Student: The target is the flagellar FliJ protein, from Bacteria.
Target sequence: MAGDLSVLIRLHKHELDEKQKELKELYDRMEQLEEKQQQLQEAMEREKRAVEESGDDVHFTYAGFRRKADLERAALAKDMQKLEEKIFKTRDEMLDIFGEMKRYDIAQELRLRLEADERRLAETKSLDEIALETFRRNAE
Starting nanobody, the first working design: QVQLVESGGGLVQAGGSLRLSCAASGSTLSIYKVGWYRQAPGKQRELVAAINILDIITYADSVKGRFTLSRDNAKNTVYLQMNSLKPEDTAVYYCNVERSRDYWGQGTQVTVSS

Modelled complex:
């Protein structure tokens, strides 16, 4: 009578878990880039302050540092942008898997409810209470 | 650098509506948890509404049914539609994005007169 969709739900849960692992790795990489960006910004502020305190004699050194730092900053921004694009794509794939999994949960809950109704024709029971409880358990 | 700019605050009579906007640069909002917080004078900052990376939205009990959070990915902007405003909603409203650290906007004042 009712089909058992639990195998399909478990398969999609595994796919979701794999995407979560991939996404965690991407966010970890982004955090590393943010740390580098912060360290670079702090280094630029330290050198700017040191040049202001020392006067013009260190101008040539600061110009070379500044040019290298600007190039590094631009490279980091580009890398972070590319990583955000990959995160966005992976997150969208997770949403698709999650949506498919929820659809299977709803279909299985409906079949179970209809079977319970047929068994309980002599007894009165609210379909809404059964469906709501099943949704709460399966949505986790 | 991540920048968040709130706008849309102002003075409004009780029962009125406002729409707050939080525009971001230097960060793609849709891949992070984004929230609206508020702080009234002498009180701690409190969560009003948040949206996570799975587009699941959470509301504080005090605003459920009156406030609606939404996201426009094309504009990299998050909105807070505030309806049926009450004097107790008066506060500075802040946008937040959760990354390796929290990034905050400067805030926008909402004042609801009775």
């Amino acid at each position: 009578m009712a089909g058992d969709l639990s195998v399909l739900i478990r398969l999609h849960k595994h796919e979701l878990d794999e995407k979560q692992k991939e996404l965690k790795e991407l966010y970890d990489r982004m955090e590393q880039l943010e740390e580098k960006q912060q360290q670079l910004q702090e280094a630029m502020e330290r050198e700017k302050r040191a040049v202001e305190e020392s006067g013009d004699d260190v101008h040539f050194t600061y110009a070379g540092f500044r040019r290298k730092a600007d190039l590094e900053r631009a490279a980091l921004a580009k890398d972070m942008q590319k990583l955000e694009e990959k995160i966005f794509k992976t997150r969208d794939e997770m949403l698709d898997i999650f949506g498919e999994m929820k659809r299977y949960d709803i279909a299985q809950e409906l079949r179970l409810r209809l079977e319970a109704d047929e068994r309980r024709l002599a007894e009165t029971k609210s379909l809404d209470e059964i469906a709501l409880e099943t949704f709460r358990r399966n949505a986790e | 650098q991540v920048q968040l700019v709130e706008s849309g605050g102002g003075l409004v009579q009780a029962g009125g509506s406002l729409r707050l906007s939080c525009a971001a640069s230097g960060s793609t909002l849709s891949i992070y948890k984004v929230g609206w917080y508020r702080q009234a004078p002498g009180k701690q900052r409190e969560l009003v509404a948040a949206i996570n990376i799975l587009d699941i939205i959470t509301y504080a009990d005090s605003v459920k049914g009156r406030f609606t959070l939404s996201r426009d990915n094309a504009k990299n902007t998050v909105y807070l539609q505030m309806n049926s405003l009450k004097p107790e909603d008066t506060a500075v409203y802040y946008c937040n994005v959760e990354r390796s650290r929290d990034y905050w906007g400067q805030g926008t004042q909402v004042t609801v007169s009775s």
The verdicts below come from computed structures and interface predictions, not from measured binding.

Student: Round one makes two swaps, L54F in CDR2 and R101Y in CDR3. What happens?

Tutor: Together they are predicted to improve binding, so both join the working design. Leu54 touches only the target's Leu95, while Phe54 reaches Arg91, Met94, Leu95 and Phe98. Arg101 hardly meets the target's Gln38, and Tyr101 rests firmly against it. A likely reason is that a larger aromatic ring covers more of this mostly greasy patch, though the pair is not separated.

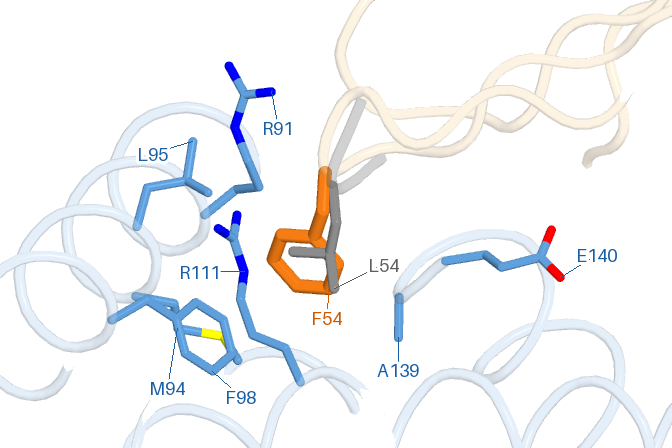
L54F, with the old side chain in gray, the new one in orange and target residues including Arg91, Met94, Leu95 and Phe98 in blue. Each close-up shows one of several predicted models, with close polar atoms joined by dashes; the discussion ignores those that don't recur across predictions.

Student: Next come I56V in CDR2 and S100L in CDR3. Does either loop gain?

Tutor: The pair is predicted to leave binding about the same, so the working design keeps Ile56 and Ser100. Residue 56 has no steady target contact with either side chain. At 100, the backbone hydrogen bond to the target's Glu34 survives. Leu100 gives up serine's side-chain hydrogen bond to Glu34 but adds contact with Glu35. Those changes may roughly cancel, since leucine offers bulk but no polar group.

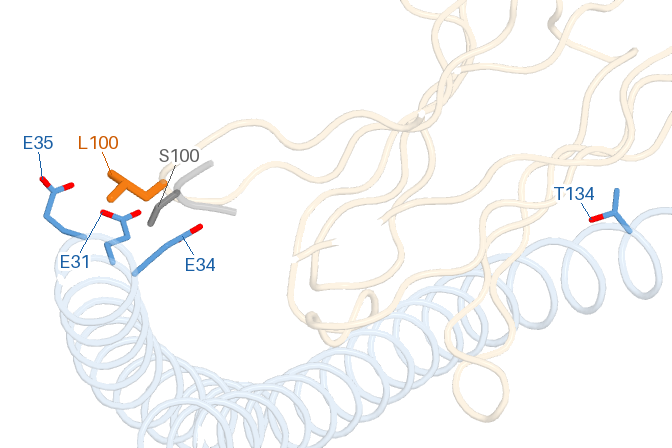
S100L beside the target's Glu31, Glu34 and Glu35.

Student: Now S30N in CDR1 is paired with Y101R in CDR3. Could an arginine suit all those target glutamates?

Tutor: This version is expected to be a weaker binder, and neither swap is kept. Asn30 does gain a hydrogen bond to the target's Glu84, but Arg101 leaves Gln38 and only grazes Glu31. The pose also shifts: Thr28's backbone and Tyr32 each lose a hydrogen bond to Glu84, and Arg99 loses some of its contact with Glu34. A positive charge near acidic residues seems not to help unless it settles into a firm contact.

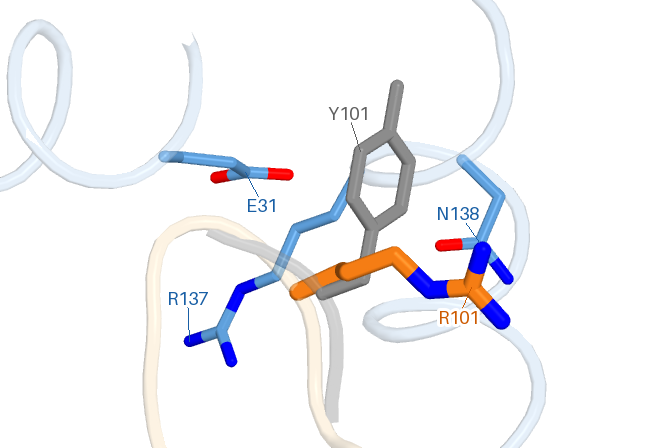
Y101R near the target's Glu31, Arg137 and Asn138.

Student: What about S30Y in CDR1 with R99I in CDR3?

Tutor: Binding is predicted to be impaired severely, and the working design stays put. Ser30 has only light contact with the target's Phe88 and Arg91, whereas Arg99 forms salt bridges with Glu34 and Glu84. The model cannot place this variant reliably, so there are no new contacts to read. The loss of charge at 99 is a plausible cause, because isoleucine cannot form a salt bridge, but Tyr30 may contribute.

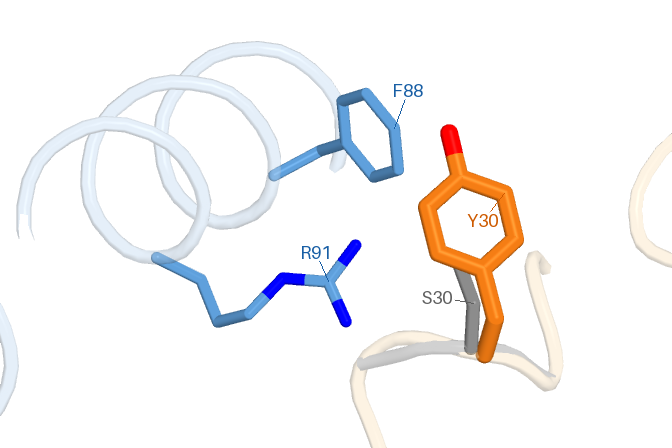
S30Y, with the target's Phe88 and Arg91 drawn.

Student: The following round swaps Y32R in CDR1 and F54L in CDR2. How does that fare?

Tutor: It is expected to be a far weaker binder, so Tyr32 and Phe54 remain. Tyr32 lies against the target's Tyr27 and hydrogen-bonds to Glu84; Phe54 covers Arg91, Met94, Leu95 and Phe98. No trustworthy placement emerges for the variant. Leu54 was already present in the starting design, which does have a modelled interface, so the loss of the aromatic ring at 32 may matter more. The pair cannot settle that.

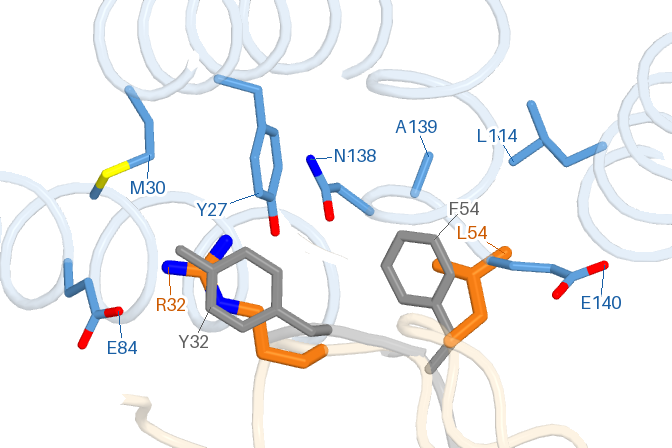
F54L and Y32R, with target residues including Tyr27, Glu84 and Leu114.

Student: Suppose residue 32 becomes lysine instead: Y32K in CDR1, with Y101V in CDR3?

Tutor: That pair, too, is predicted to impair binding badly, and it is dropped. Lys32 finds a salt bridge with the target's Glu34, yet the contact with Tyr27 and the hydrogen bond to Glu84 disappear. Val101 has no steady contact, where Tyr101 met Gln38. The pose shifts as well, and Thr28 trades its two hydrogen bonds to Glu84 for a backbone one to Glu34. One new charge pair apparently does not repay losing two aromatic side chains.

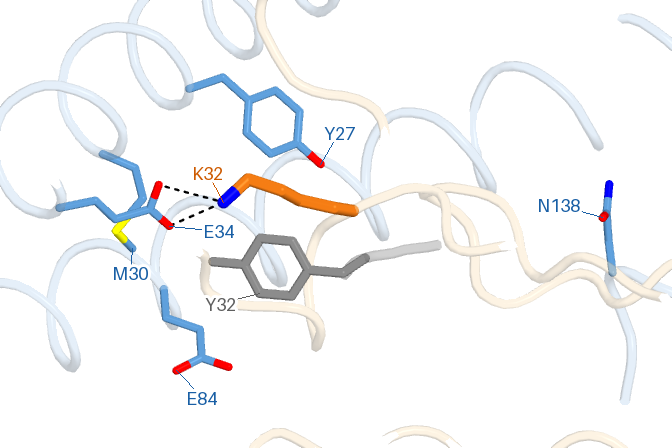
Y32K near the target's Tyr27, Met30, Glu34 and Glu84.

Student: And G26A in CDR1 together with Y103D in CDR3?

Tutor: This one is expected to be a weaker binder, so neither swap carries forward. Gly26 and Tyr103 only brush the target, at Glu84 and Glu34 respectively, and their replacements make no steady contact. The wider change is a shifted pose: Tyr32's hydrogen bond moves from Glu84 to Glu34, Thr28's backbone loses its bond to Glu84, and Arg99 loosens against Glu34. Aspartate's negative charge is probably unwelcome beside Glu34, though Ala26 is not ruled out.

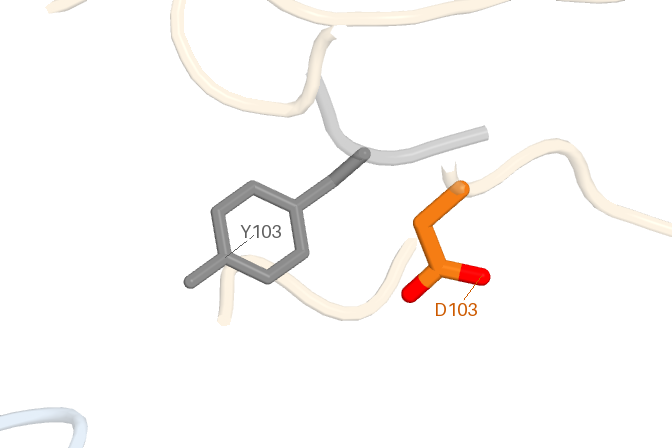
Y103D, where no target residue is close enough to be drawn.

Student: Lysine returns at 32, now with a tyrosine next door: Y32K and K33Y, both in CDR1. Is that any different?

Tutor: Binding is again predicted to be much impaired, and the working design is unchanged. Tyr32 is the one with contacts to lose, at the target's Tyr27 and Glu84; Lys33 has none that are steady. The variant gets no dependable pose. Lysine lacks an aromatic ring to set against Tyr27, which may be the problem, but the effect of Tyr33 is not isolated.

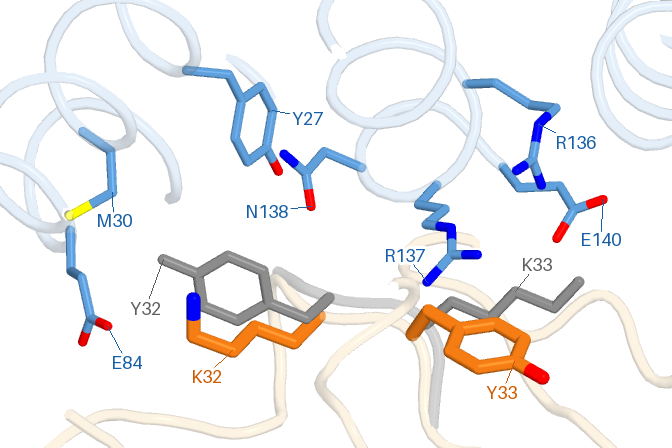
Y32K and K33Y, with target residues including Tyr27, Met30 and Glu84.

Student: The next round stays in CDR1 with S30I and Y32W. What do they do?

Tutor: They are predicted to improve binding, and both enter the working design. Ile30 makes fuller contact with the target's Phe88 and Arg91 than Ser30 did. Trp32 keeps hold of Tyr27 and adds Met30, while the hydrogen bond from residue 32 to Glu84 is lost, as is the one from Thr28's backbone. The extra nonpolar surface may outweigh those polar losses, with credit shared between the swaps.

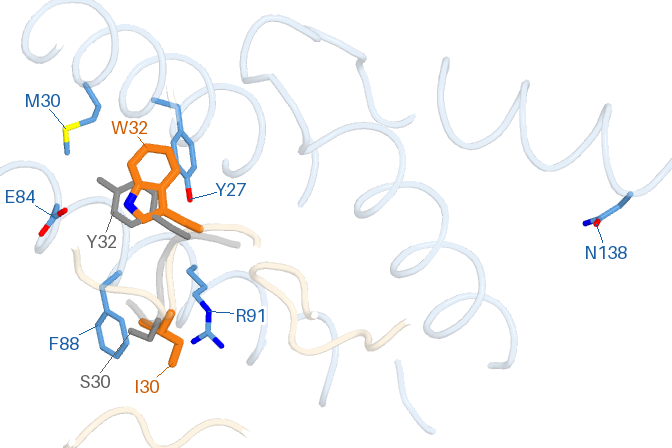
Y32W and S30I near the target's Tyr27, Met30, Glu84, Phe88 and Arg91.

Student: With those in place, F54Y in CDR2 meets S100D in CDR3. Tyrosine is still aromatic, so does it serve?

Tutor: The pair is expected to be a far weaker binder, and it is set aside. The binder adopts a different pose, in which Tyr54 touches the target's Gln20 and Met94 instead of the patch from Arg91 to Phe98. Asp100 gives up Ser100's contacts with Glu34 and lies against Ile106. A likely factor is repulsion between aspartate and the glutamates that residue 100 faces, but Tyr54 changed at the same time.

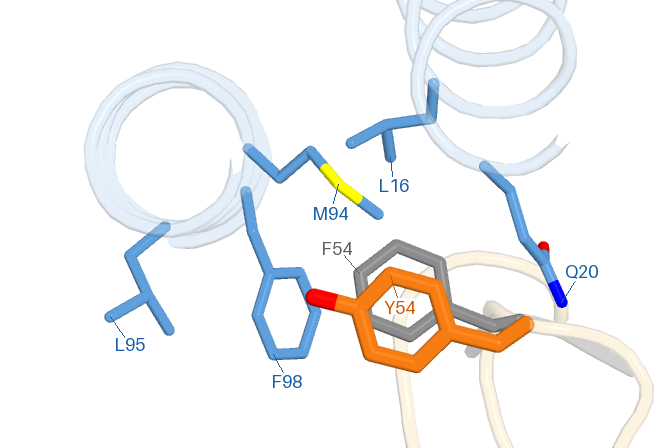
F54Y, with the target's Leu16, Gln20, Met94, Leu95 and Phe98.

Student: Then K33H in CDR1 and Y101N in CDR3?

Tutor: Binding is predicted to suffer heavily, so Lys33 and Tyr101 stay. Lys33 has no steady contact to lose, and Tyr101 mainly touches the target's Gln38. The model finds no reliable pose for the variant. Asparagine is smaller than tyrosine and has no ring, but those contacts alone do not explain so large a drop.

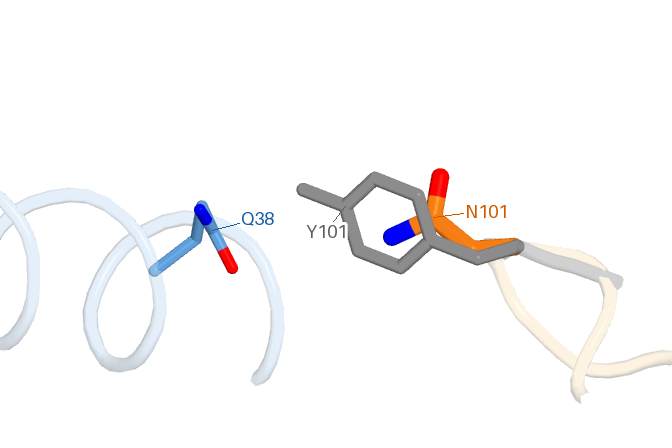
Y101N, with the target's Gln38 drawn.

Student: Another round pairs I53L in CDR2 with R99L in CDR3. Is leucine tolerated at either place?

Tutor: Not as a pair: this is expected to be a far weaker binder, and neither swap is kept. Ile53 touches the target's Tyr27 and has a backbone hydrogen bond to Arg91, while Arg99 holds its salt bridges to Glu34 and Glu84. The variant has no dependable placement. As with R99I, a neutral side chain cannot replace those charge pairs, which is the likelier cause. The part played by Leu53 is unknown.

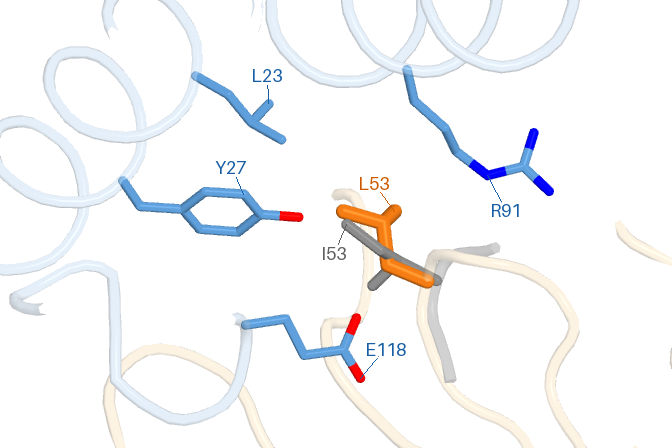
I53L, with the target's Leu23, Tyr27, Arg91 and Glu118.

Student: What if two side chains get smaller, I31V in CDR1 and S100G in CDR3?

Tutor: The trimmed version is predicted to improve binding, and both swaps are carried forward. Val31 keeps all of Ile31's contacts: a backbone hydrogen bond to the target's Tyr27, and touches on Glu84, Ile87 and Phe88. Gly100 keeps only its backbone hydrogen bond to Glu34. Elsewhere, Ser27, Thr28's backbone and Trp32 gain hydrogen bonds to Glu84, while Ile53 leaves Tyr27. The added polar contacts at Glu84 may be what helps; which swap brings them is unclear.

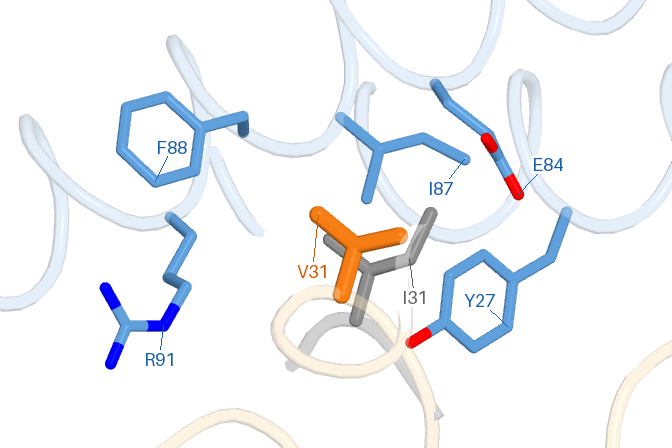
I31V near the target's Tyr27, Glu84, Ile87, Phe88 and Arg91.

Student: Both positions change again, with V31S and G100P. How does that go?

Tutor: It is predicted to impair binding severely, so Val31 and Gly100 remain. Val31 sits against the target's Ile87 and Phe88, and Gly100 offers its backbone hydrogen bond to Glu34. No reliable pose is found for the variant. Serine is a poorer match than valine for nonpolar neighbors, which may contribute, but proline could be equally to blame.

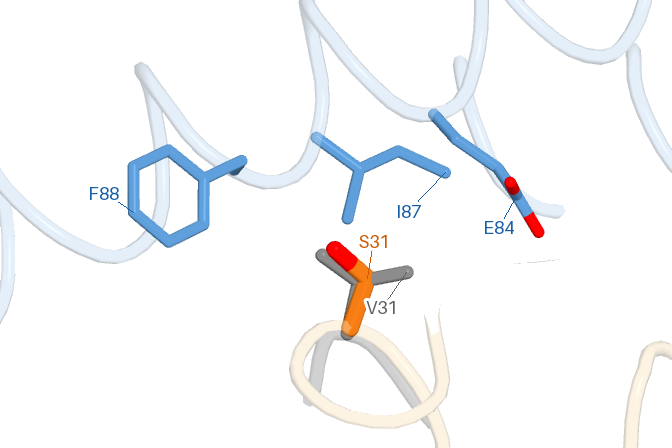
V31S, with the target's Glu84, Ile87 and Phe88.

Student: CDR2 gets two swaps next, I53T and F54Y. Do the added hydroxyls help?

Tutor: No, the result is expected to be a far weaker binder, and the working design keeps Ile53 and Phe54. Thr53 retains the backbone hydrogen bond to the target's Arg91 and even adds a side-chain one. Tyr54, however, touches Met94 and Glu118, and loses Arg91, Leu95 and Phe98. Tyrosine's polar hydroxyl may suit this greasy patch poorly, although Thr53 also changed.

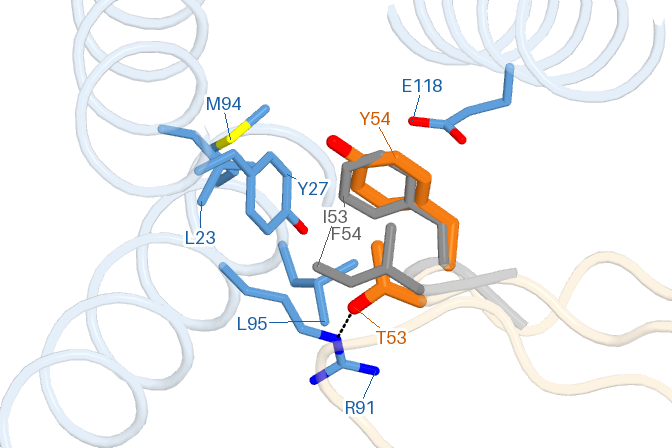
F54Y and I53T, with target residues including Arg91, Met94, Leu95 and Glu118.

Student: In CDR3, G100F now comes with Y101D. What becomes of the loop?

Tutor: The pair is predicted to impair binding greatly, and it is rejected. In the working design, Gly100 and Tyr101 both make backbone hydrogen bonds to the target's Glu34, and Tyr101 also touches Glu34, Glu35 and Gln38. In the variant's different pose, Phe100 rests on Ile106 and Asp101 has no steady contact. Aspartate is probably repelled by the nearby glutamates, but the bulk of Phe100 may matter too.

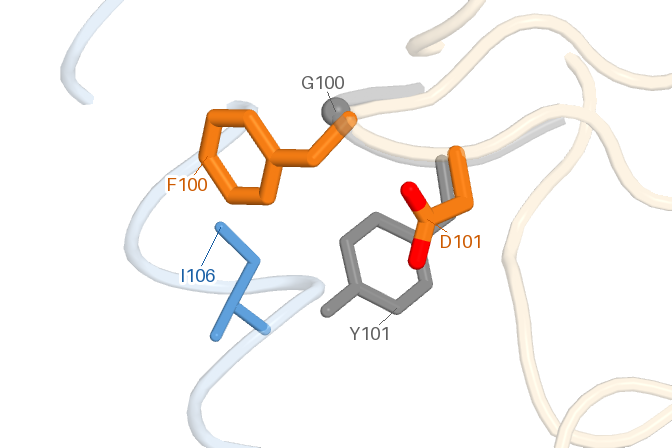
Y101D and G100F, with the target's Ile106 drawn.

Student: Proline is tried at 100 once more: T28V in CDR1 with G100P in CDR3. Does it fit better here?

Tutor: This is expected to be a far weaker binder as well, and neither swap is adopted. Thr28 hydrogen-bonds to the target's Glu84 through both backbone and side chain, and Gly100 bonds to Glu34 through its backbone. The variant has no dependable pose. Valine cannot make the side-chain hydrogen bond, and proline's rigid ring may disturb the loop, so the blame stays shared.

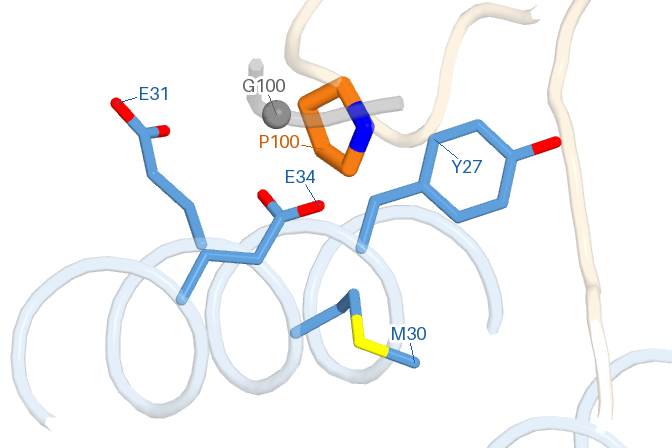
G100P, with the target's Tyr27, Met30, Glu31 and Glu34.

Student: That was the last round. Which design stands at the end?

Tutor: The working design after I31V and S100G is the overall best, and it is predicted to be a far stronger binder than the start. It carries L54F, R101Y, S30I, Y32W, I31V and S100G.
Final nanobody: QVQLVESGGGLVQAGGSLRLSCAASGSTLIVWKVGWYRQAPGKQRELVAAINIFDIITYADSVKGRFTLSRDNAKNTVYLQMNSLKPEDTAVYYCNVERGYDYWGQGTQVTVSS

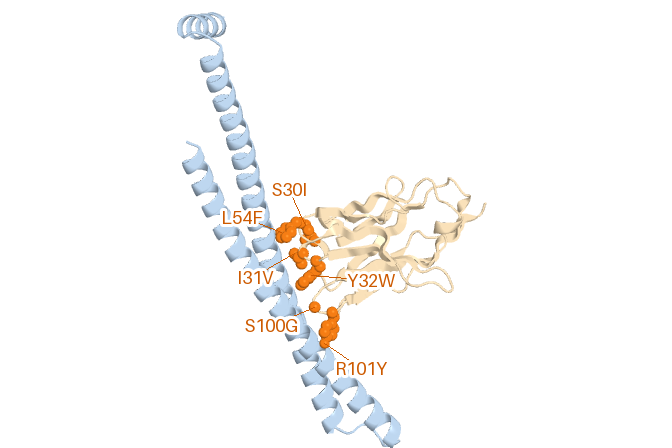
The whole final complex, with the target in pale blue, the binder in pale orange and the side chains that differ from the start as orange spheres.

Student: So what does this target want from a binder?

Tutor: The predictions favor matching two neighboring kinds of surface. For the greasy one, they favor phenylalanine at 54 over the target's Arg91, Met94, Leu95 and Phe98; leucine and tyrosine there appear only in weaker designs. In CDR1, they favor a broad aromatic at 32 against Tyr27, and modest nonpolar side chains at 30 and 31 near Phe88.

For the acidic one, keep Arg99 facing Glu34 and Glu84: both neutral replacements come with large predicted losses. Thr28 is worth keeping for its hydrogen bonds to Glu84, and Asp55 for its salt bridge with Arg91, though Asp55 is never tested. At 101, tyrosine is favored over arginine, valine, asparagine and aspartate. At 100, glycine does well, serine and leucine look similar to each other, and proline, phenylalanine and aspartate occur only in poor pairs.

Avoid adding negative charge in CDR3 near the target's glutamates, and do not expect a lysine at 32 to make up for a lost ring. Since every round changes two residues, these remain leanings, best checked one swap at a time.